Refining an antibody against a Prevotella SRPBCC family protein

The starting design is an antibody Fv that rests on a largely hydrophobic patch of an SRPBCC family protein from an unclassified Prevotella. All structures here are modeled, and every effect on binding is a prediction rather than a measurement.

The target, possibly one domain of the protein: MARYKGNTVAIARPIETVYDRVSDLSGYQQYVDRLPDDIKAKIGDVVFEPDAIYIGTPMGKVALKMTEKNRPADVKFEAQGSPVPLSVKLQLEAPEAEKTLLTPVVEVEVPGMMLPFVGPKMQSAADQLSTLIGNLFGGALS

The starting heavy and light chains: VH: QVQLVQSGSEVKKPGASVTVSCKASGYTFTDYLTHWVRQAPGQGLEWIGWIYPYDGKTNYGQKFEDRVSMTRETSISTAYMELRSLRSDDTAVYYCLTRPTSVFIYAIYWGQGTLVTVSS VL: DIQMTQSPSTLSASVGDRVTITCRASQTISSYVAWYQQKPGKAPNILIYKASNLQNGVPARFSGGGSGTEFTLTISGLQPDDFATYYCQQENSWPLTFGQGTKVEIK

Here is the predicted structure of the unmutated complex.
Amino acid sequence: MARYKGNTVAIARPIETVYDRVSDLSGYQQYVDRLPDDIKAKIGDVVFEPDAIYIGTPMGKVALKMTEKNRPADVKFEAQGSPVPLSVKLQLEAPEAEKTLLTPVVEVEVPGMMLPFVGPKMQSAADQLSTLIGNLFGGALS
Amino acid sequence: QVQLVQSGSEVKKPGASVTVSCKASGYTFTDYLTHWVRQAPGQGLEWIGWIYPYDGKTNYGQKFEDRVSMTRETSISTAYMELRSLRSDDTAVYYCLTRPTSVFIYAIYWGQGTLVTVSS
Amino acid sequence: DIQMTQSPSTLSASVGDRVTITCRASQTISSYVAWYQQKPGKAPNILIYKASNLQNGVPARFSGGGSGTEFTLTISGLQPDDFATYYCQQENSWPLTFGQGTKVEIK
């Protein structure tokens, strides 16, 4: 199992507020639908439900379903319909009452010989997820 | 729909070289490893090596390292395998095949094969 | 290099039979084994990846199992279309290596 951490996002909100926002995806479809066309093209074919994200791929849909919720510390999504085990976990910490640090963690199970080809893509995906979450809260703390 | 279309059959004399081409369509050529495998008549499958079209890196089986060169032309989505110093035991059907580098795809596609006959 | 040893080399069977082909790796390879079917004059087609996962479009009568060093391909209820040669392949490390093949023939 290989693990890739995205950039940690600093959010000027209490940890429970951040957790509830990222663990209930209601309304996210409207948010994504309003994004600029060039950003929507990079995200691809994505559909949101309250506890799931559906991603269109050349081989069909892959579902990232919310499988673990440890409020307010973390939430885990696991891929269904993926040919290899794949998960995304959002890890939250509260260094202060009005500050949350959120780190996306992507895990994948592939043979070690394939890591040089797969790893850079997974690291990029983890970093892009950090950016998207930061934008959801109006940008990271400066 | 992924397609791998290989060049036609070849007849060669011992000591000559052969180049087999493999033209890809239906996928992003630079996102997949392109492997070469051969099968002698009535025999099993033998891995020769791979090329990564993105950067042109190669990895050859030890048996072939001194005699094989793999290249690609990305503008026409085509991989090439050259085998030099041919011997009669190089007579085989040569296949290209693709292996994705994406975690969302686990599909292996094969070319139709190219018969190379080496005879004196 | 990881050697893959298949058994049997040839298997005679009738339509409707349950057949099992075994593949043994020279060292542990977790579950990183693929199985292929090949008919005369044709390229191999993948049946099973990662030891037990059925490739889309492959009939449910095919199944794979095992881990570590011993792996199996099972055909439950053999059909006329299944008379072919079968190969295992390790997907763990370079160089990729194949079993020597198992020919399934009509009895």

Numbering is sequential along each chain. Heavy Leu33, Trp50 and Tyr52 gather around the target's helical Phe117, while light Trp94 and Leu96 meet the neighboring Met113. Heavy CDR-H3 reaches farther, laying residues 103 to 106 against nonpolar side chains from the target's loops, strands and helices.

The first step changes heavy threonine 101 to glycine and light tyrosine 32 to phenylalanine. Thr101 lies against the target's Phe117 and hydrogen-bonds to Lys121; Tyr32 covers Val110 and Pro111. The variant is predicted to bind far worse, and no reliable pose emerges. Glycine removes a side chain and loosens the loop, while phenylalanine lacks a hydroxyl; either loss could matter.

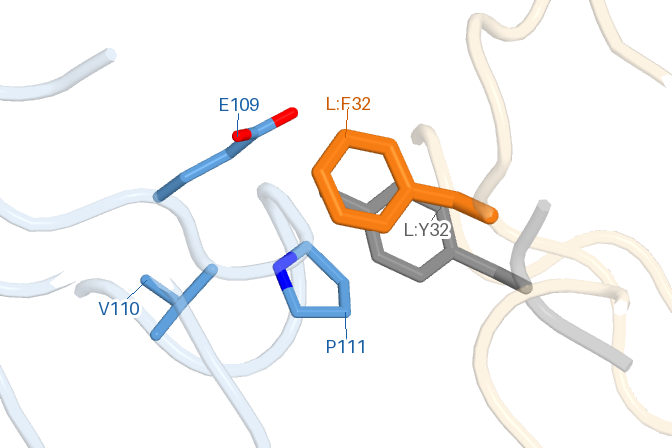
Light tyrosine 32 to phenylalanine beside target Glu109, Val110 and Pro111, with the old side chain gray, the new orange and the target blue. These views use one predicted model apiece and draw its polar contacts as dashes; the text follows the consensus of the predictions, so the two can differ.

Step 2 takes heavy proline 100 to serine and light asparagine 92 to threonine. Pro100 only grazes the target's Met114, and Asn92 brushes Pro111 and Met113. The pair ranks lower, with its placement uncertain. Proline restricts the backbone, so it may shape CDR-H3 despite making little contact.

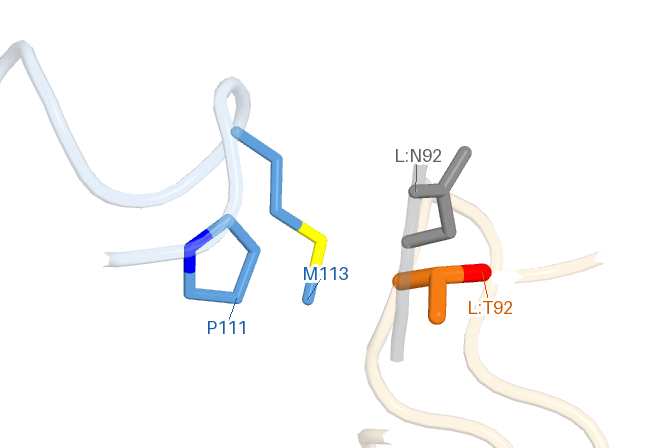
Light asparagine 92 to threonine near target Pro111 and Met113.

Step 3 combines heavy tyrosine 106 to phenylalanine with light leucine 96 to asparagine. These residues rest on the target's Pro83 and Met113, respectively. The edits are predicted to impair binding severely, and the model settles on no dependable arrangement. A polar amide is plausibly a poor partner for methionine, though the lost hydroxyl may contribute.

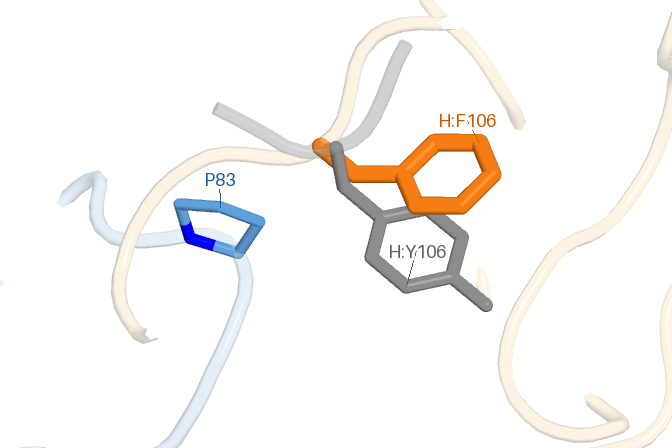
Heavy tyrosine 106 to phenylalanine at target Pro83, with the variant overlaid on the earlier pose.

Step 4 changes heavy valine 103 to proline and phenylalanine 104 to leucine. Val103 touches the target's Val84, Val108 and Met122, and Phe104 touches Thr57, Val62 and Leu86. This variant is predicted to bind better and becomes the best design so far. Pro103 keeps Val108 and Met122 and trades Val84 for Val118, while Leu104 retains Thr57 and Val62. Proline may brace the loop tip, with the smaller leucine fitting alongside, but their effects cannot be separated.

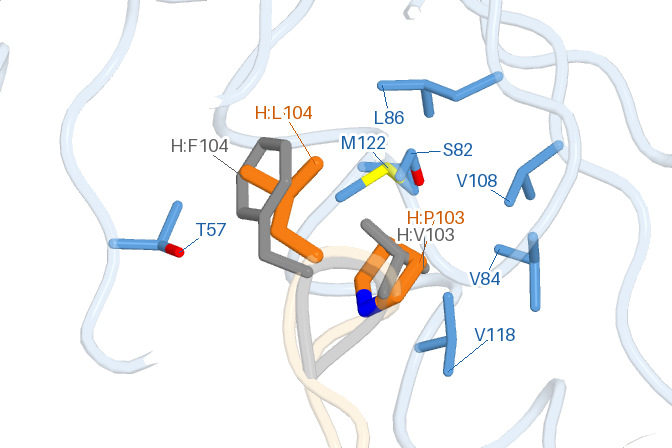
Heavy valine 103 to proline and phenylalanine 104 to leucine among target Thr57, Val84, Leu86, Val108, Val118 and Met122.

From this new base, step 5 tries heavy tryptophan 50 to leucine and leucine 104 to valine. Trp50 lies against the target's Phe117, and Leu104 against Thr57 and Val62. The result ranks much lower. Leu50 scarcely reaches Phe117, and Val104 exchanges Thr57 for Leu86. Heavy Val2, Tyr27 and Tyr32 pick up the target's Met59, but this apparently cannot offset the lost aromatic packing or the altered loop tip.

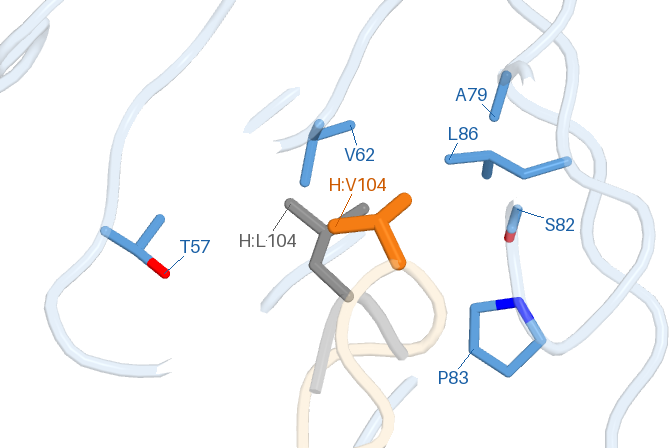
Heavy leucine 104 to valine near target Thr57, Val62 and Leu86.

Step 6 enlarges side chains, taking heavy leucine 33 to tryptophan and leucine 104 to tyrosine. Leu33 contacts the target's Met114 and Phe117, while Leu104 meets Thr57 and Val62. Together the edits are expected to hurt badly, and no convincing pose is found. Crowding at either site is a possible cause.

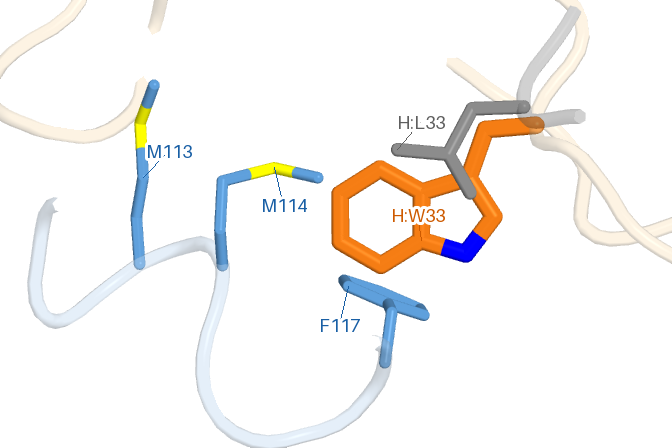
Heavy leucine 33 to tryptophan by target Met113, Met114 and Phe117, with the variant superimposed on the earlier pose.

Step 7 pairs heavy leucine 104 to phenylalanine, at the target's Thr57 and Val62, with light asparagine 92 to threonine, at the fringe of Pro111 and Met113. The variant is predicted to bind much worse and cannot be placed with confidence. Phenylalanine fitted in the starting design, so it may suit Pro103 less well than Val103, or the threonine may be responsible.

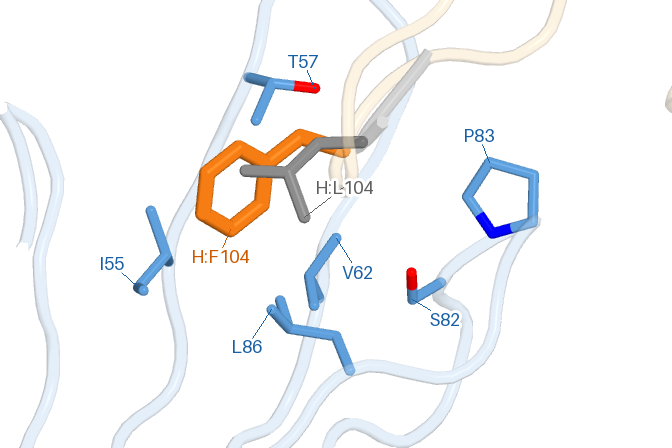
Heavy leucine 104 to phenylalanine near target Thr57, Val62, Pro83 and Leu86.

Step 8 changes heavy arginine 99 to glutamine and light asparagine 56 to methionine. Arg99 leans on the target's Met114, and Asn56 just reaches Met59. The pair is predicted to boost binding, and both edits are carried forward. Gln99 keeps the Met114 contact without a charge, and Met56 now nestles against Met59. Both make the binder less polar beside a methionine, which may explain the gain.

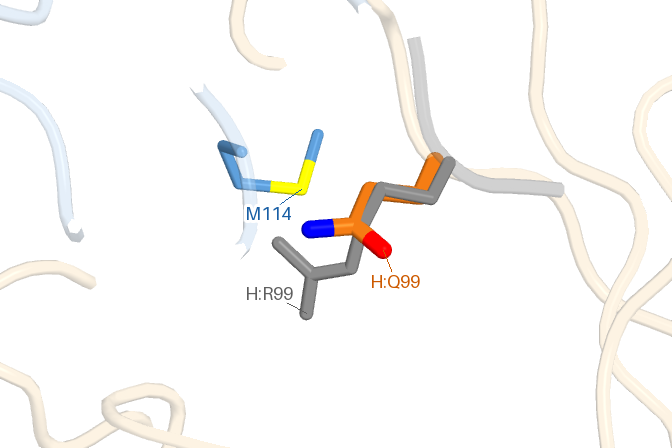
Heavy arginine 99 to glutamine beside target Met114.

In step 9, heavy leucine 104 to isoleucine accompanies light tryptophan 94 to methionine. Leu104 now sits on the target's Leu86, and Trp94 spans Met113 and Met114. This design ranks far below the best design so far. Ile104 shifts to Val62, Met94 holds only Met113, and light Met56 leaves Met59, although light Tyr32 gains a hydrogen bond to the Glu109 backbone. Tryptophan's broad ring probably covers the paired methionines better than a slender chain can.

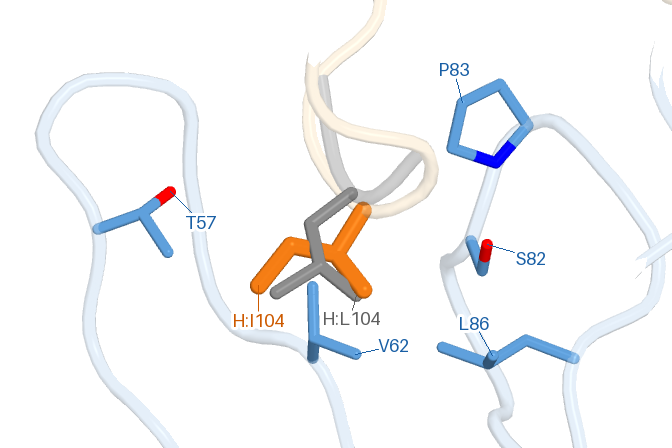
Heavy leucine 104 to isoleucine near target Val62 and Leu86.

Step 10 makes heavy aspartate 31 to glutamine and tyrosine 106 to phenylalanine. Asp31 lightly touches the target's Lys121, and Tyr106 rests on Pro83. The edits are predicted to diminish binding. Yet Gln31 hydrogen-bonds to Lys121, and Phe106 adds Val62, Gly81 and Ser82. The target's Met59 again meets heavy Val2, Tyr27 and Tyr32, and loses light Met56. That rearrangement, or the missing negative charge near lysine, may outweigh the added contacts.

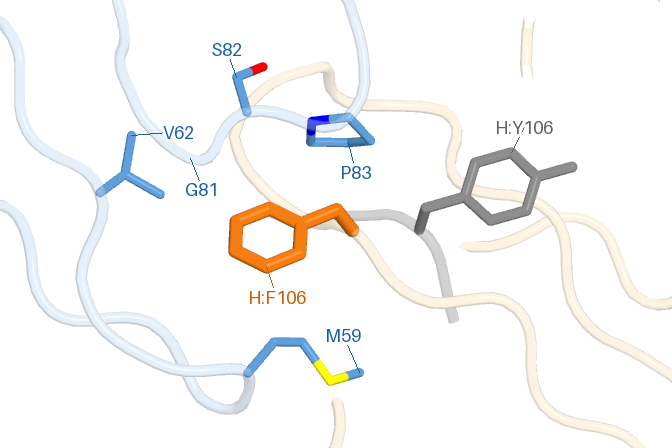
Heavy tyrosine 106 to phenylalanine among target Met59, Val62, Gly81, Ser82 and Pro83.

Step 11 changes heavy tyrosine 109 to aspartate and light glutamine 55 to leucine. Neither old residue touches the target consistently. The variant ranks higher and takes over as the best design so far. The new residues make no lasting contact either, and light Tyr32 loses the target's Val110, so the contacts do not explain the gain.

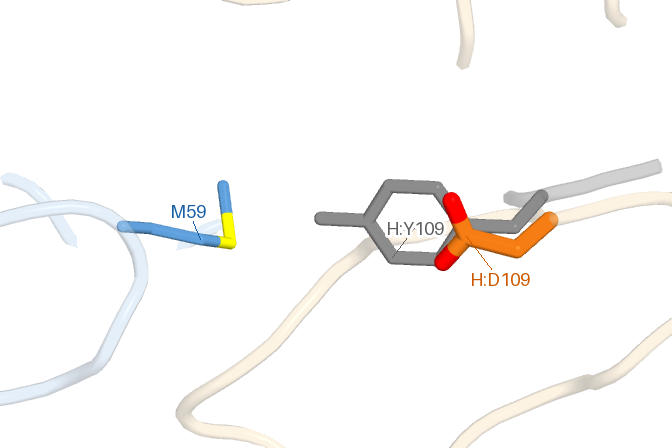
Heavy tyrosine 109 to aspartate, shown with target Met59.

Step 12 tries heavy proline 103 to isoleucine and leucine 104 to phenylalanine. Pro103 sits against the target's Val108, Val118 and Met122, and its backbone now hydrogen-bonds to Ser82. Leu104 at this stage only skims its surroundings, including Thr57, Val62 and Leu86. The pair is expected to hurt. Ile103 nevertheless keeps proline's contacts and adds Val84 and Leu86, while Phe104 presses on Thr57, Val62 and Leu86. Loop shape may therefore matter more here than extra packing.

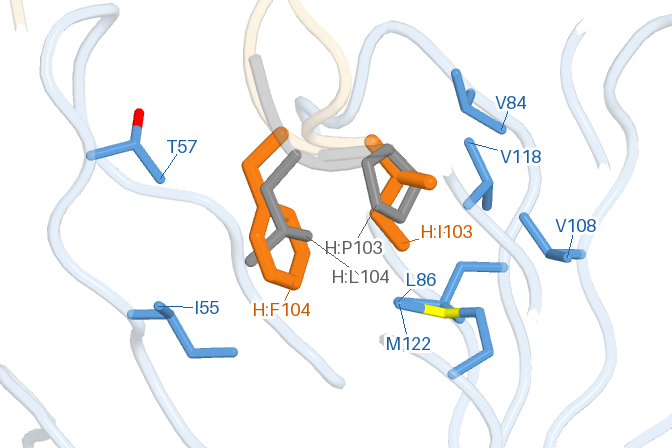
Heavy proline 103 to isoleucine and leucine 104 to phenylalanine among target Thr57, Val84, Leu86, Val108, Val118 and Met122.

Step 13 takes heavy aspartate 31 to serine and leucine 104 to aspartate. Asp31 now forms a salt bridge with the target's Lys121, while Leu104 lies loosely in its mostly nonpolar site. The edits are predicted to impair binding greatly. Ser31 hardly reaches the lysine, and Asp104 lands on Pro83. Heavy Pro103 loses Ser82, Val108 and Val118, as heavy Ile105 moves onto Val110, Pro111 and Met114. A carboxylate in greasy surroundings likely displaces the loop, compounding the lost ion pair.

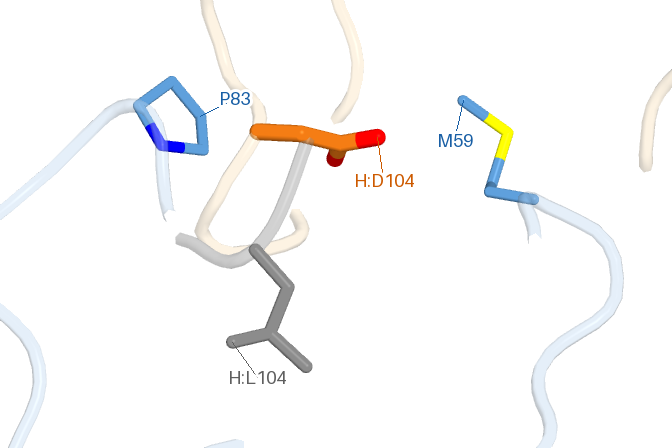
Heavy leucine 104 to aspartate near target Met59 and Pro83, with the old binder overlaid on the new pose.

Step 14 changes light asparagine 92 to threonine and leucine 96 to isoleucine. Asn92 borders the target's Pro111 and Met113, and Leu96 sits against Met113. The variant is predicted to bind worse. Thr92 stays peripheral and Ile96 only brushes Met113, though light Tyr32 regains Val110 and hydrogen-bonds to the Glu109 backbone. Isoleucine's branching may fit Met113 poorly, but Thr92 also appears in steps 2 and 7, so it remains suspect.

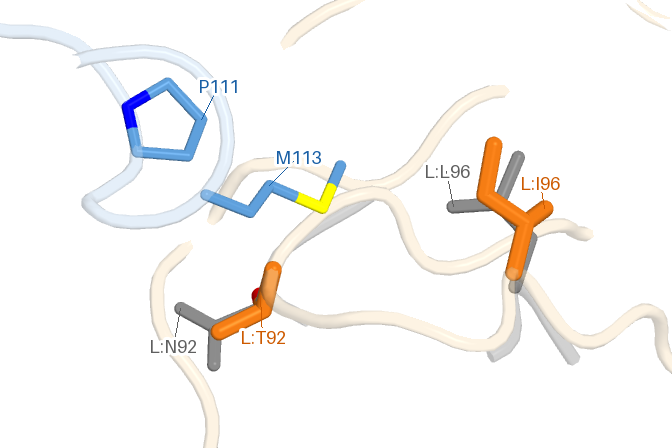
Light asparagine 92 to threonine and leucine 96 to isoleucine beside target Pro111 and Met113.

Step 15 combines heavy proline 103 to phenylalanine with light lysine 50 to valine. Pro103 engages the target's Ser82, Val108, Val118 and Met122, whereas Lys50 skirts Pro83, Val84 and Pro85. The design ranks far lower. Phe103 keeps Met122 but otherwise turns to Lys121, and Val50 meets Glu109, Val110 and Pro111. Heavy Ile105 loses Pro58, and heavy Tyr106 moves from Pro83 to Pro111. The binder seems to slide, perhaps because the ring overfills proline's niche.

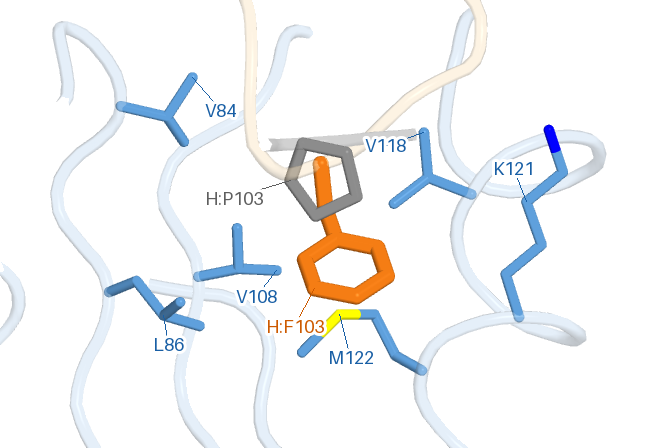
Heavy proline 103 to phenylalanine near target Val108, Val118, Lys121 and Met122.

The best design overall comes from step 11. It carries heavy Gln99, Pro103, Leu104 and Asp109 with light Leu55 and Met56, has a confidently modeled interface, and is predicted to bind far better than the start.

Its sequences: VH: QVQLVQSGSEVKKPGASVTVSCKASGYTFTDYLTHWVRQAPGQGLEWIGWIYPYDGKTNYGQKFEDRVSMTRETSISTAYMELRSLRSDDTAVYYCLTQPTSPLIYAIDWGQGTLVTVSS VL: DIQMTQSPSTLSASVGDRVTITCRASQTISSYVAWYQQKPGKAPNILIYKASNLLMGVPARFSGGGSGTEFTLTISGLQPDDFATYYCQQENSWPLTFGQGTKVEIK

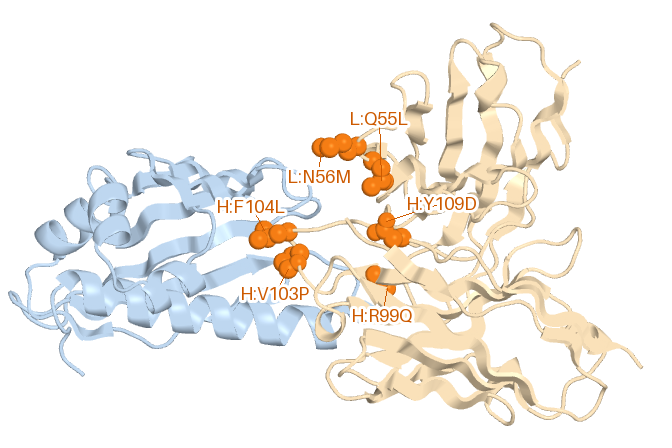
The final complex, with the target pale blue, the binder pale orange and side chains that differ from the start as orange spheres.

Against this target, the predictions favor well-fitted hydrophobic side chains. The target's Met113, Met114 and Phe117 are best served by aromatics at heavy 50 and 52 and light 94, leucines at heavy 33 and light 96, and uncharged heavy Gln99 and Thr101. Its Val108, Val118 and Met122 suit a compact proline at heavy 103, with leucine next door at 104. Heavy Ile105 and Tyr106 and light Tyr49 cover the loops bearing Pro58, Met59 and Pro83, and light Tyr32 covers Pro111. Heavy Asp31 supplies a countercharge for the target's Lys121.

Since the edits come in pairs, these preferences are inferences. The predictions argue against shrinking either tryptophan, putting bulky rings at heavy 33 or 103, placing charged or polar groups at heavy 104 or light 96, and giving up the fit of the CDR-H3 tip merely to add contacts.